The target is CutA, a divalent-cation tolerance protein from Hyphomicrobiaceae. Its binding site combines a largely nonpolar patch (P15, V19, A22, L79, P81) with two tyrosines (Y46, Y82) and several acidic residues, including E16, D55, E57 and D83.

Target sequence: MTSQAEFVLVYTTAPELGVAEAIGVQLVEEGLAACVNVLPGMRSIYSWQGEVQRDDEVVALIKTRSALSDRVIDRIEELHPYDVPAAFVISTSGGSIEFLKWVGEQTGGAA

The starting design is a helical minibinder of 93 residues: DLAAEIREALRSREGVVERLARLLRREGVSDERFRRLIEMARRHDWVGRDSEFGRRLRERLGDDYDAKAPALVAARVSSRPLKRAFDAVLAER

All structures and binding effects here come from computation, not measurement. Every substitution is in the binder, and each mutant is built from, and compared with, the best design so far.

## R36E, S79D and R80G

What happens to affinity when R36E, S79D and R80G are introduced? Predicted affinity falls sharply, and the mutant cannot be placed reliably on the target.

In the starting design, binder R80 lies against target Y46 and Y82 and forms a salt bridge with E57, while binder R36 and S79 make little contact. Glycine removes that side chain, and two new acids face an acidic site. Either change could hurt.

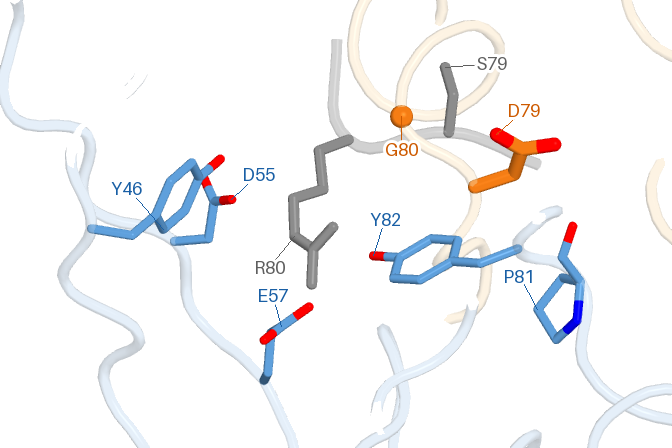
R80G and S79D overlaid on the earlier pose near target Y46, E57 and Y82, with old side chains gray, new ones orange and target residues blue. Each close-up shows one of several predicted models, with close polar atoms joined by dashes; a bond that most other predictions lack is treated as absent in the text.

## V77P, S79T and R80Q

Is the mutant with V77P, S79T and R80Q predicted to be an improvement? No, it is a large step backward, with no dependable binding pose.

Binder V77 normally rests on target P15 and P81. Proline may distort its helix, and glutamine at 80 lacks the charge that pairs with target E57. The effects cannot be separated here.

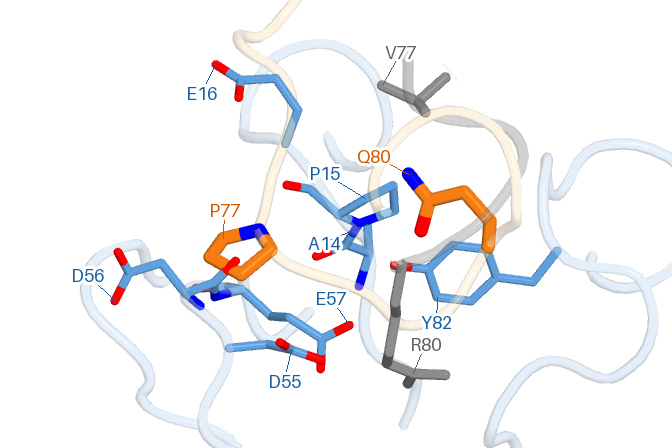
R80Q and V77P overlaid on the earlier pose, beside target P15, E57 and Y82.

## R33F, R36S and L37F

Would R33F, R36S and L37F make the design bind less well? Yes, far less well in the prediction, which finds no convincing complex.

Binder R33 donates hydrogen bonds to the backbone of target H80, P81 and Y82 and pairs with D83. Phenylalanine can do neither, which probably matters, although a second ring at binder position 37 might also crowd target P81.

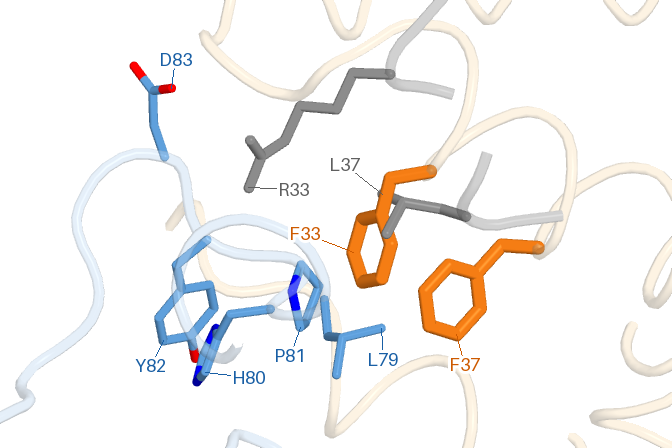
R33F and L37F overlaid on the earlier pose, along target residues L79 to D83.

## M40F and S78I

How does affinity respond to M40F and S78I? Predicted affinity rises, and both substitutions are carried forward.

Binder M40 touches only target L79, whereas F40 also reaches A22, I23 and Q26. A broad aromatic ring plausibly covers this helical surface better. Binder I78, like the serine it replaces, only grazes target P81 and Y82. Elsewhere, binder K83 gains a salt bridge to target E16, while binder R33 loses its bridge to target D83.

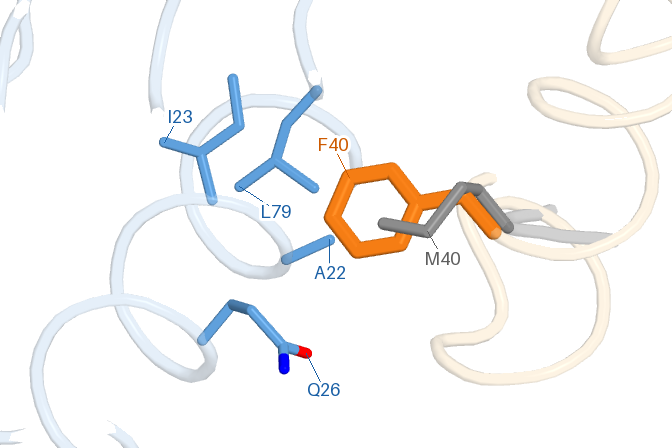
M40F beside target A22, I23, Q26 and L79.

## L37N, D45N and R76Y

Do L37N, D45N and R76Y improve on the best design so far? Yes, binding is predicted to improve, and all three are kept.

Binder N37 preserves the contact with target P81 and adds a hydrogen bond to its backbone. Binder Y76 lies against target E16 in place of a salt bridge, and position 45 makes no lasting contact. Hydrogen bonds also appear from binder R36 to the target's H80 backbone and from binder S51 to target E16. These added bonds may explain the gain, but no single substitution can claim it.

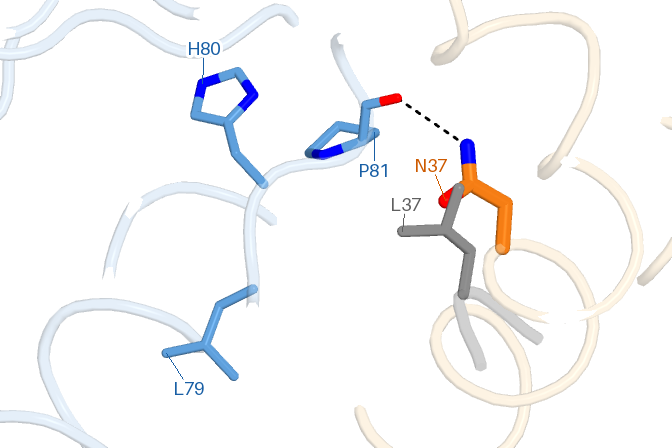
L37N beside target L79, H80 and P81.

## I78S

Would I78S, which restores the original serine, weaken binding? No, this mutant is predicted to bind better, so the serine stays.

Neither residue does more than brush the target, so a small polar side chain may simply be easier to accommodate. Binder R33 regains its salt bridge to target D83, and binder V77 and R80 now reach target V19 and D55, respectively. In hindsight, M40F probably drove the gain it shared with S78I.

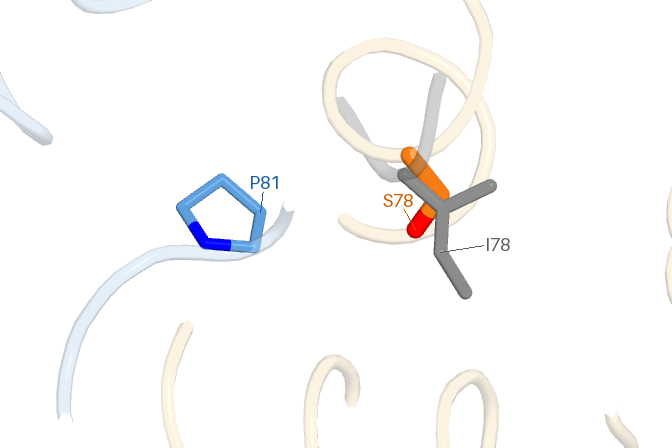
I78S near target P81.

## F40Y, S78Y and R84Y

What do F40Y, S78Y and R84Y do to affinity? Computed affinity drops steeply.

Binder R84 forms hydrogen bonds with target Y46 and Q53 and a salt bridge with D55, whereas tyrosine merely leans on Q53. Binder Y40 still meets target L79. Binder Y78 gains a hydrogen bond to target D83, but binder R33 loses contacts along that same loop, suggesting that the new ring intrudes on it.

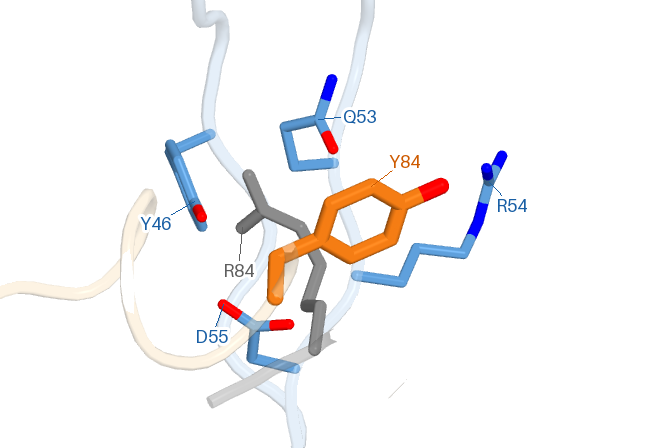
R84Y beside target Y46, Q53 and D55.

## N45F, V47I and V77M

Is the combination of N45F, V47I and V77M expected to bind better? No, it is expected to bind much worse.

Binder I47 gains contact with target G18 and A22, and binder F45 finds no steady partner. Binder M77 keeps target V19 and P81 but loses P15, while binder R33 and R36 each give up a hydrogen bond to the target backbone. Larger side chains may shift the binder away from the target's H80 loop.

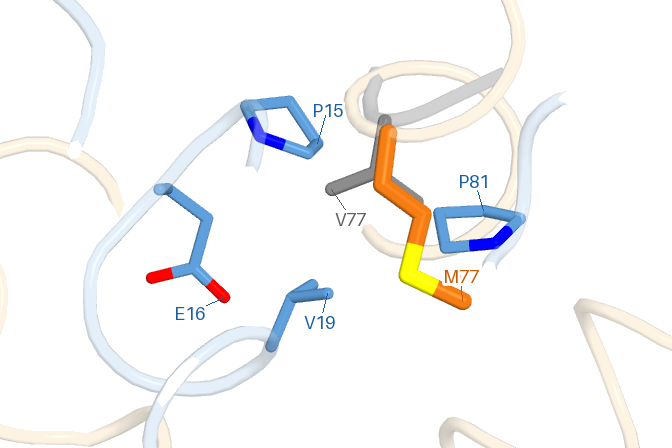
V77M among target P15, E16, V19 and P81.

## V47N, S78L and R80H

Would the mutant with V47N, S78L and R80H bind less well? Yes, predicted binding is far weaker, and its position on the target is uncertain.

Binder V47 and S78 hardly meet the target, but R80 now pairs with both target D55 and E57. Histidine is shorter and mostly uncharged, so it is unlikely to replace those bridges. Leucine also returns bulk to binder position 78.

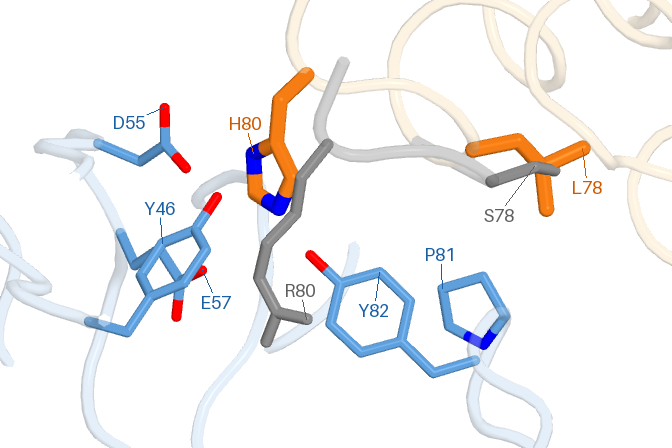
R80H and S78L near target Y46, D55, E57 and Y82.

## A3E and E14D

What happens to affinity with A3E and E14D? Predicted affinity holds steady, and the mutant is not adopted.

Binder position 3 is in the first helix and position 14 is in a loop. Neither has a lasting target contact before or after, which fits the result.

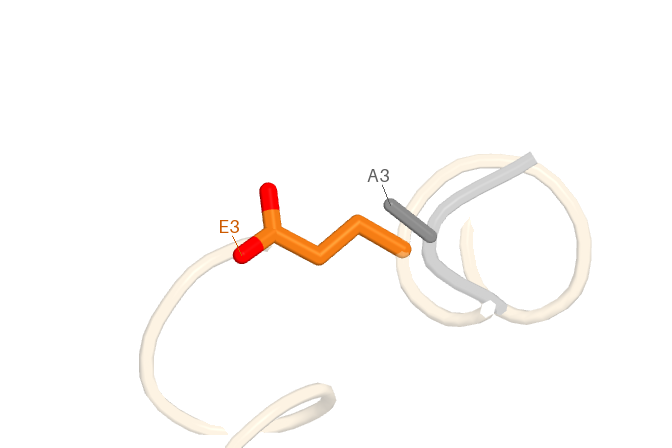
A3E, with no target residue close enough to show.

## V47R, V77R and R84E

Are V47R, V77R and R84E predicted to be an advance? No, they are a major setback, leaving no trustworthy pose.

V77R puts a long, charged side chain where valine fits against nonpolar target P15, V19 and P81. R84E turns a partner of target D55 into a like charge. Both are plausible causes, and the part played by V47R, at the edge of the interface, is unknown.

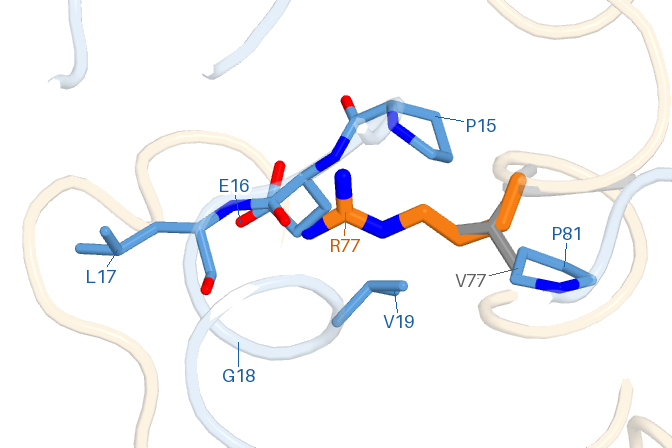
V77R overlaid on the earlier pose, near target P15, V19 and P81.

## E14D

Would E14D alone weaken binding? No, the mutant is predicted to bind about as well, and the best design so far keeps E14.

Shortening this binder loop residue preserves its charge, and neither version engages the target.

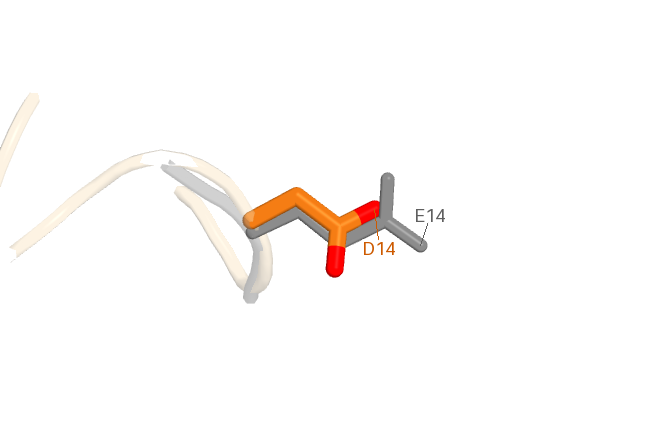
E14D, with no target residue near enough to draw.

## S51A, S78D and R80Q

How does affinity change with S51A, S78D and R80Q? Modelled affinity falls a long way.

Binder Q80 touches target D55 and forms a hydrogen bond with Y82, but the salt bridges and the contact with target Y46 are gone. Binder A51 cannot keep serine's hydrogen bond to target E16, and binder D78 brings negative charge toward an acidic site while making little contact. A neutral polar residue at 80 appears to be a poor stand-in for arginine, though it is not tested alone.

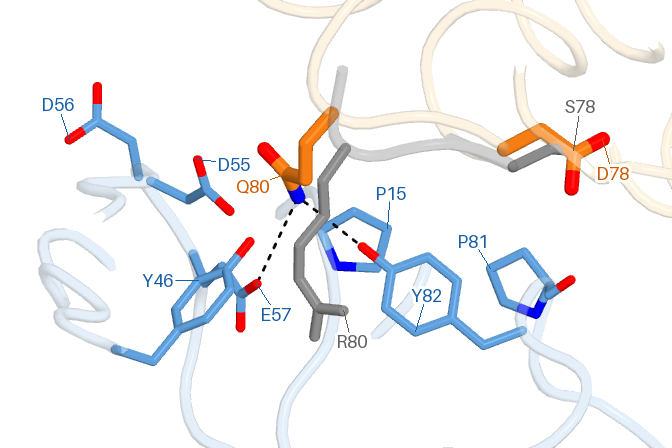
R80Q and S78D near target Y46, D55, E57 and Y82.

## V77Y

Does V77Y improve on the best design so far? No, it is predicted to be much worse.

Locally, tyrosine looks attractive: it retains target P15, V19 and P81 and adds a hydrogen bond to E16. Yet binder R33 and R36 lose their hydrogen bonds to the backbone of target P81 and H80, respectively, though R33 finds another at target E77. As with methionine, extra bulk here seems to disturb the neighboring interface.

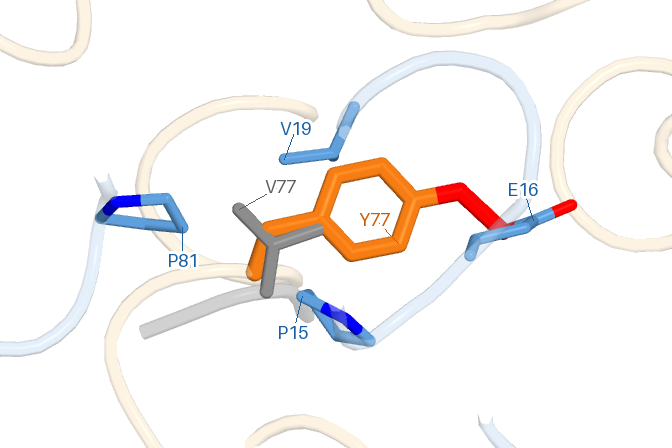
V77Y among target P15, E16, V19 and P81.

## W46F and V77M

Would W46F with V77M bind less well? Yes, the computed loss is large.

Binder W46 covers target V19 and P81, while the smaller phenylalanine settles on E21 and A22 instead. Binder M77 again loses target P15, and binder R33 again loses contacts with target P81 and Y82. The repetition casts suspicion on V77M, though W46F may contribute.

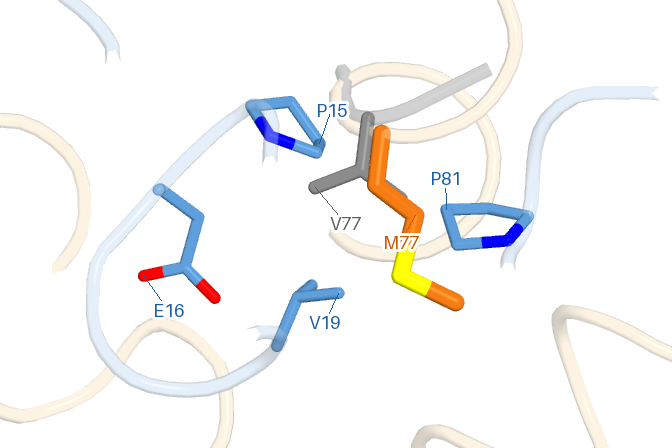
V77M beside target P15, V19 and P81.

## A3E, A9I and R58A

What becomes of affinity with A3E, A9I and R58A? Predicted affinity rises, and all three are carried forward.

These positions, in the binder's first and fourth helices, have no steady target contact before or after, and binder S51 even loses its hydrogen bond to target E16. The contacts do not explain this gain.

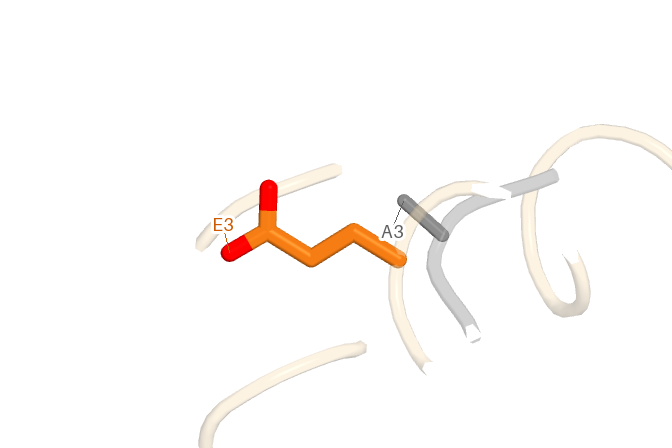
A3E, with no target residue within drawing range.

## R33I and S78L

Is the mutant with R33I and S78L predicted to be better? No, it is far worse, and no reliable complex emerges.

Isoleucine cannot reproduce binder R33's hydrogen bonds to the backbone of target H80 and P81, or its salt bridge to D83. That loss is a likely cause, although leucine's bulk at binder position 78 may add to it.

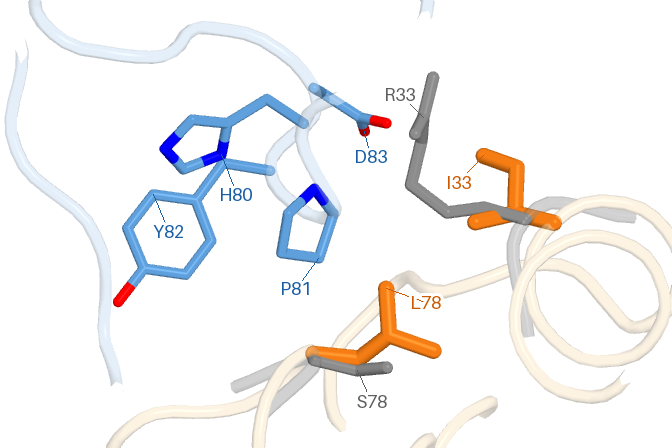
R33I and S78L near target H80, P81, Y82 and D83.

## What the target wants from a binder

The best design overall carries A3E, A9I, L37N, M40F, D45N, R58A and R76Y. It is predicted to bind far better than the start, with a confidently modelled interface.

Final sequence: DLEAEIREILRSREGVVERLARLLRREGVSDERFRRNIEFARRHNWVGRDSEFGRRLAERLGDDYDAKAPALVAAYVSSRPLKRAFDAVLAER

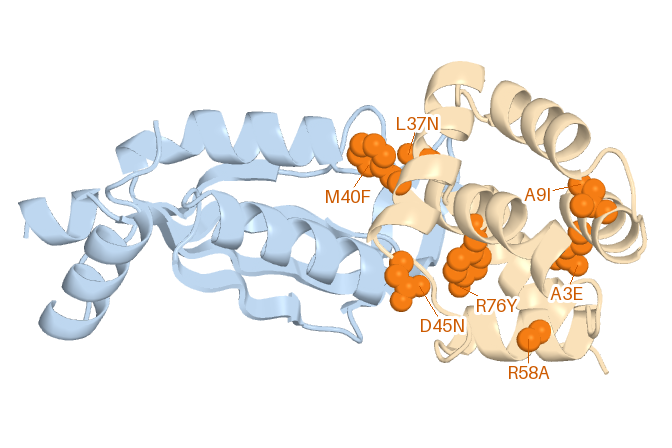
The final complex, with the target pale blue, the binder pale orange and side chains that differ from the start as orange spheres.

The predictions favor hydrogen-bond donors along the target backbone from E78 to P81, supplied by binder R33, R36 and N37, with R33 also pairing with target D83. They favor long, positive side chains at binder positions 80 and 84, facing the acidic patch of target D55 and E57. Every mutant that replaces binder R33, R80 or R84 fares far worse, though always alongside other substitutions.

On the nonpolar surface, the favored design places binder F40 on target L79, binder W46 on target V19 and P81, and a compact valine at binder position 77 against target P15, V19 and P81. Serine is preferred to isoleucine at binder position 78. The predictions argue against enlarging binder positions 77 and 78, adding acids near the target's own, or gaining a local contact at the expense of the hydrogen bonds to the target's H80 and P81.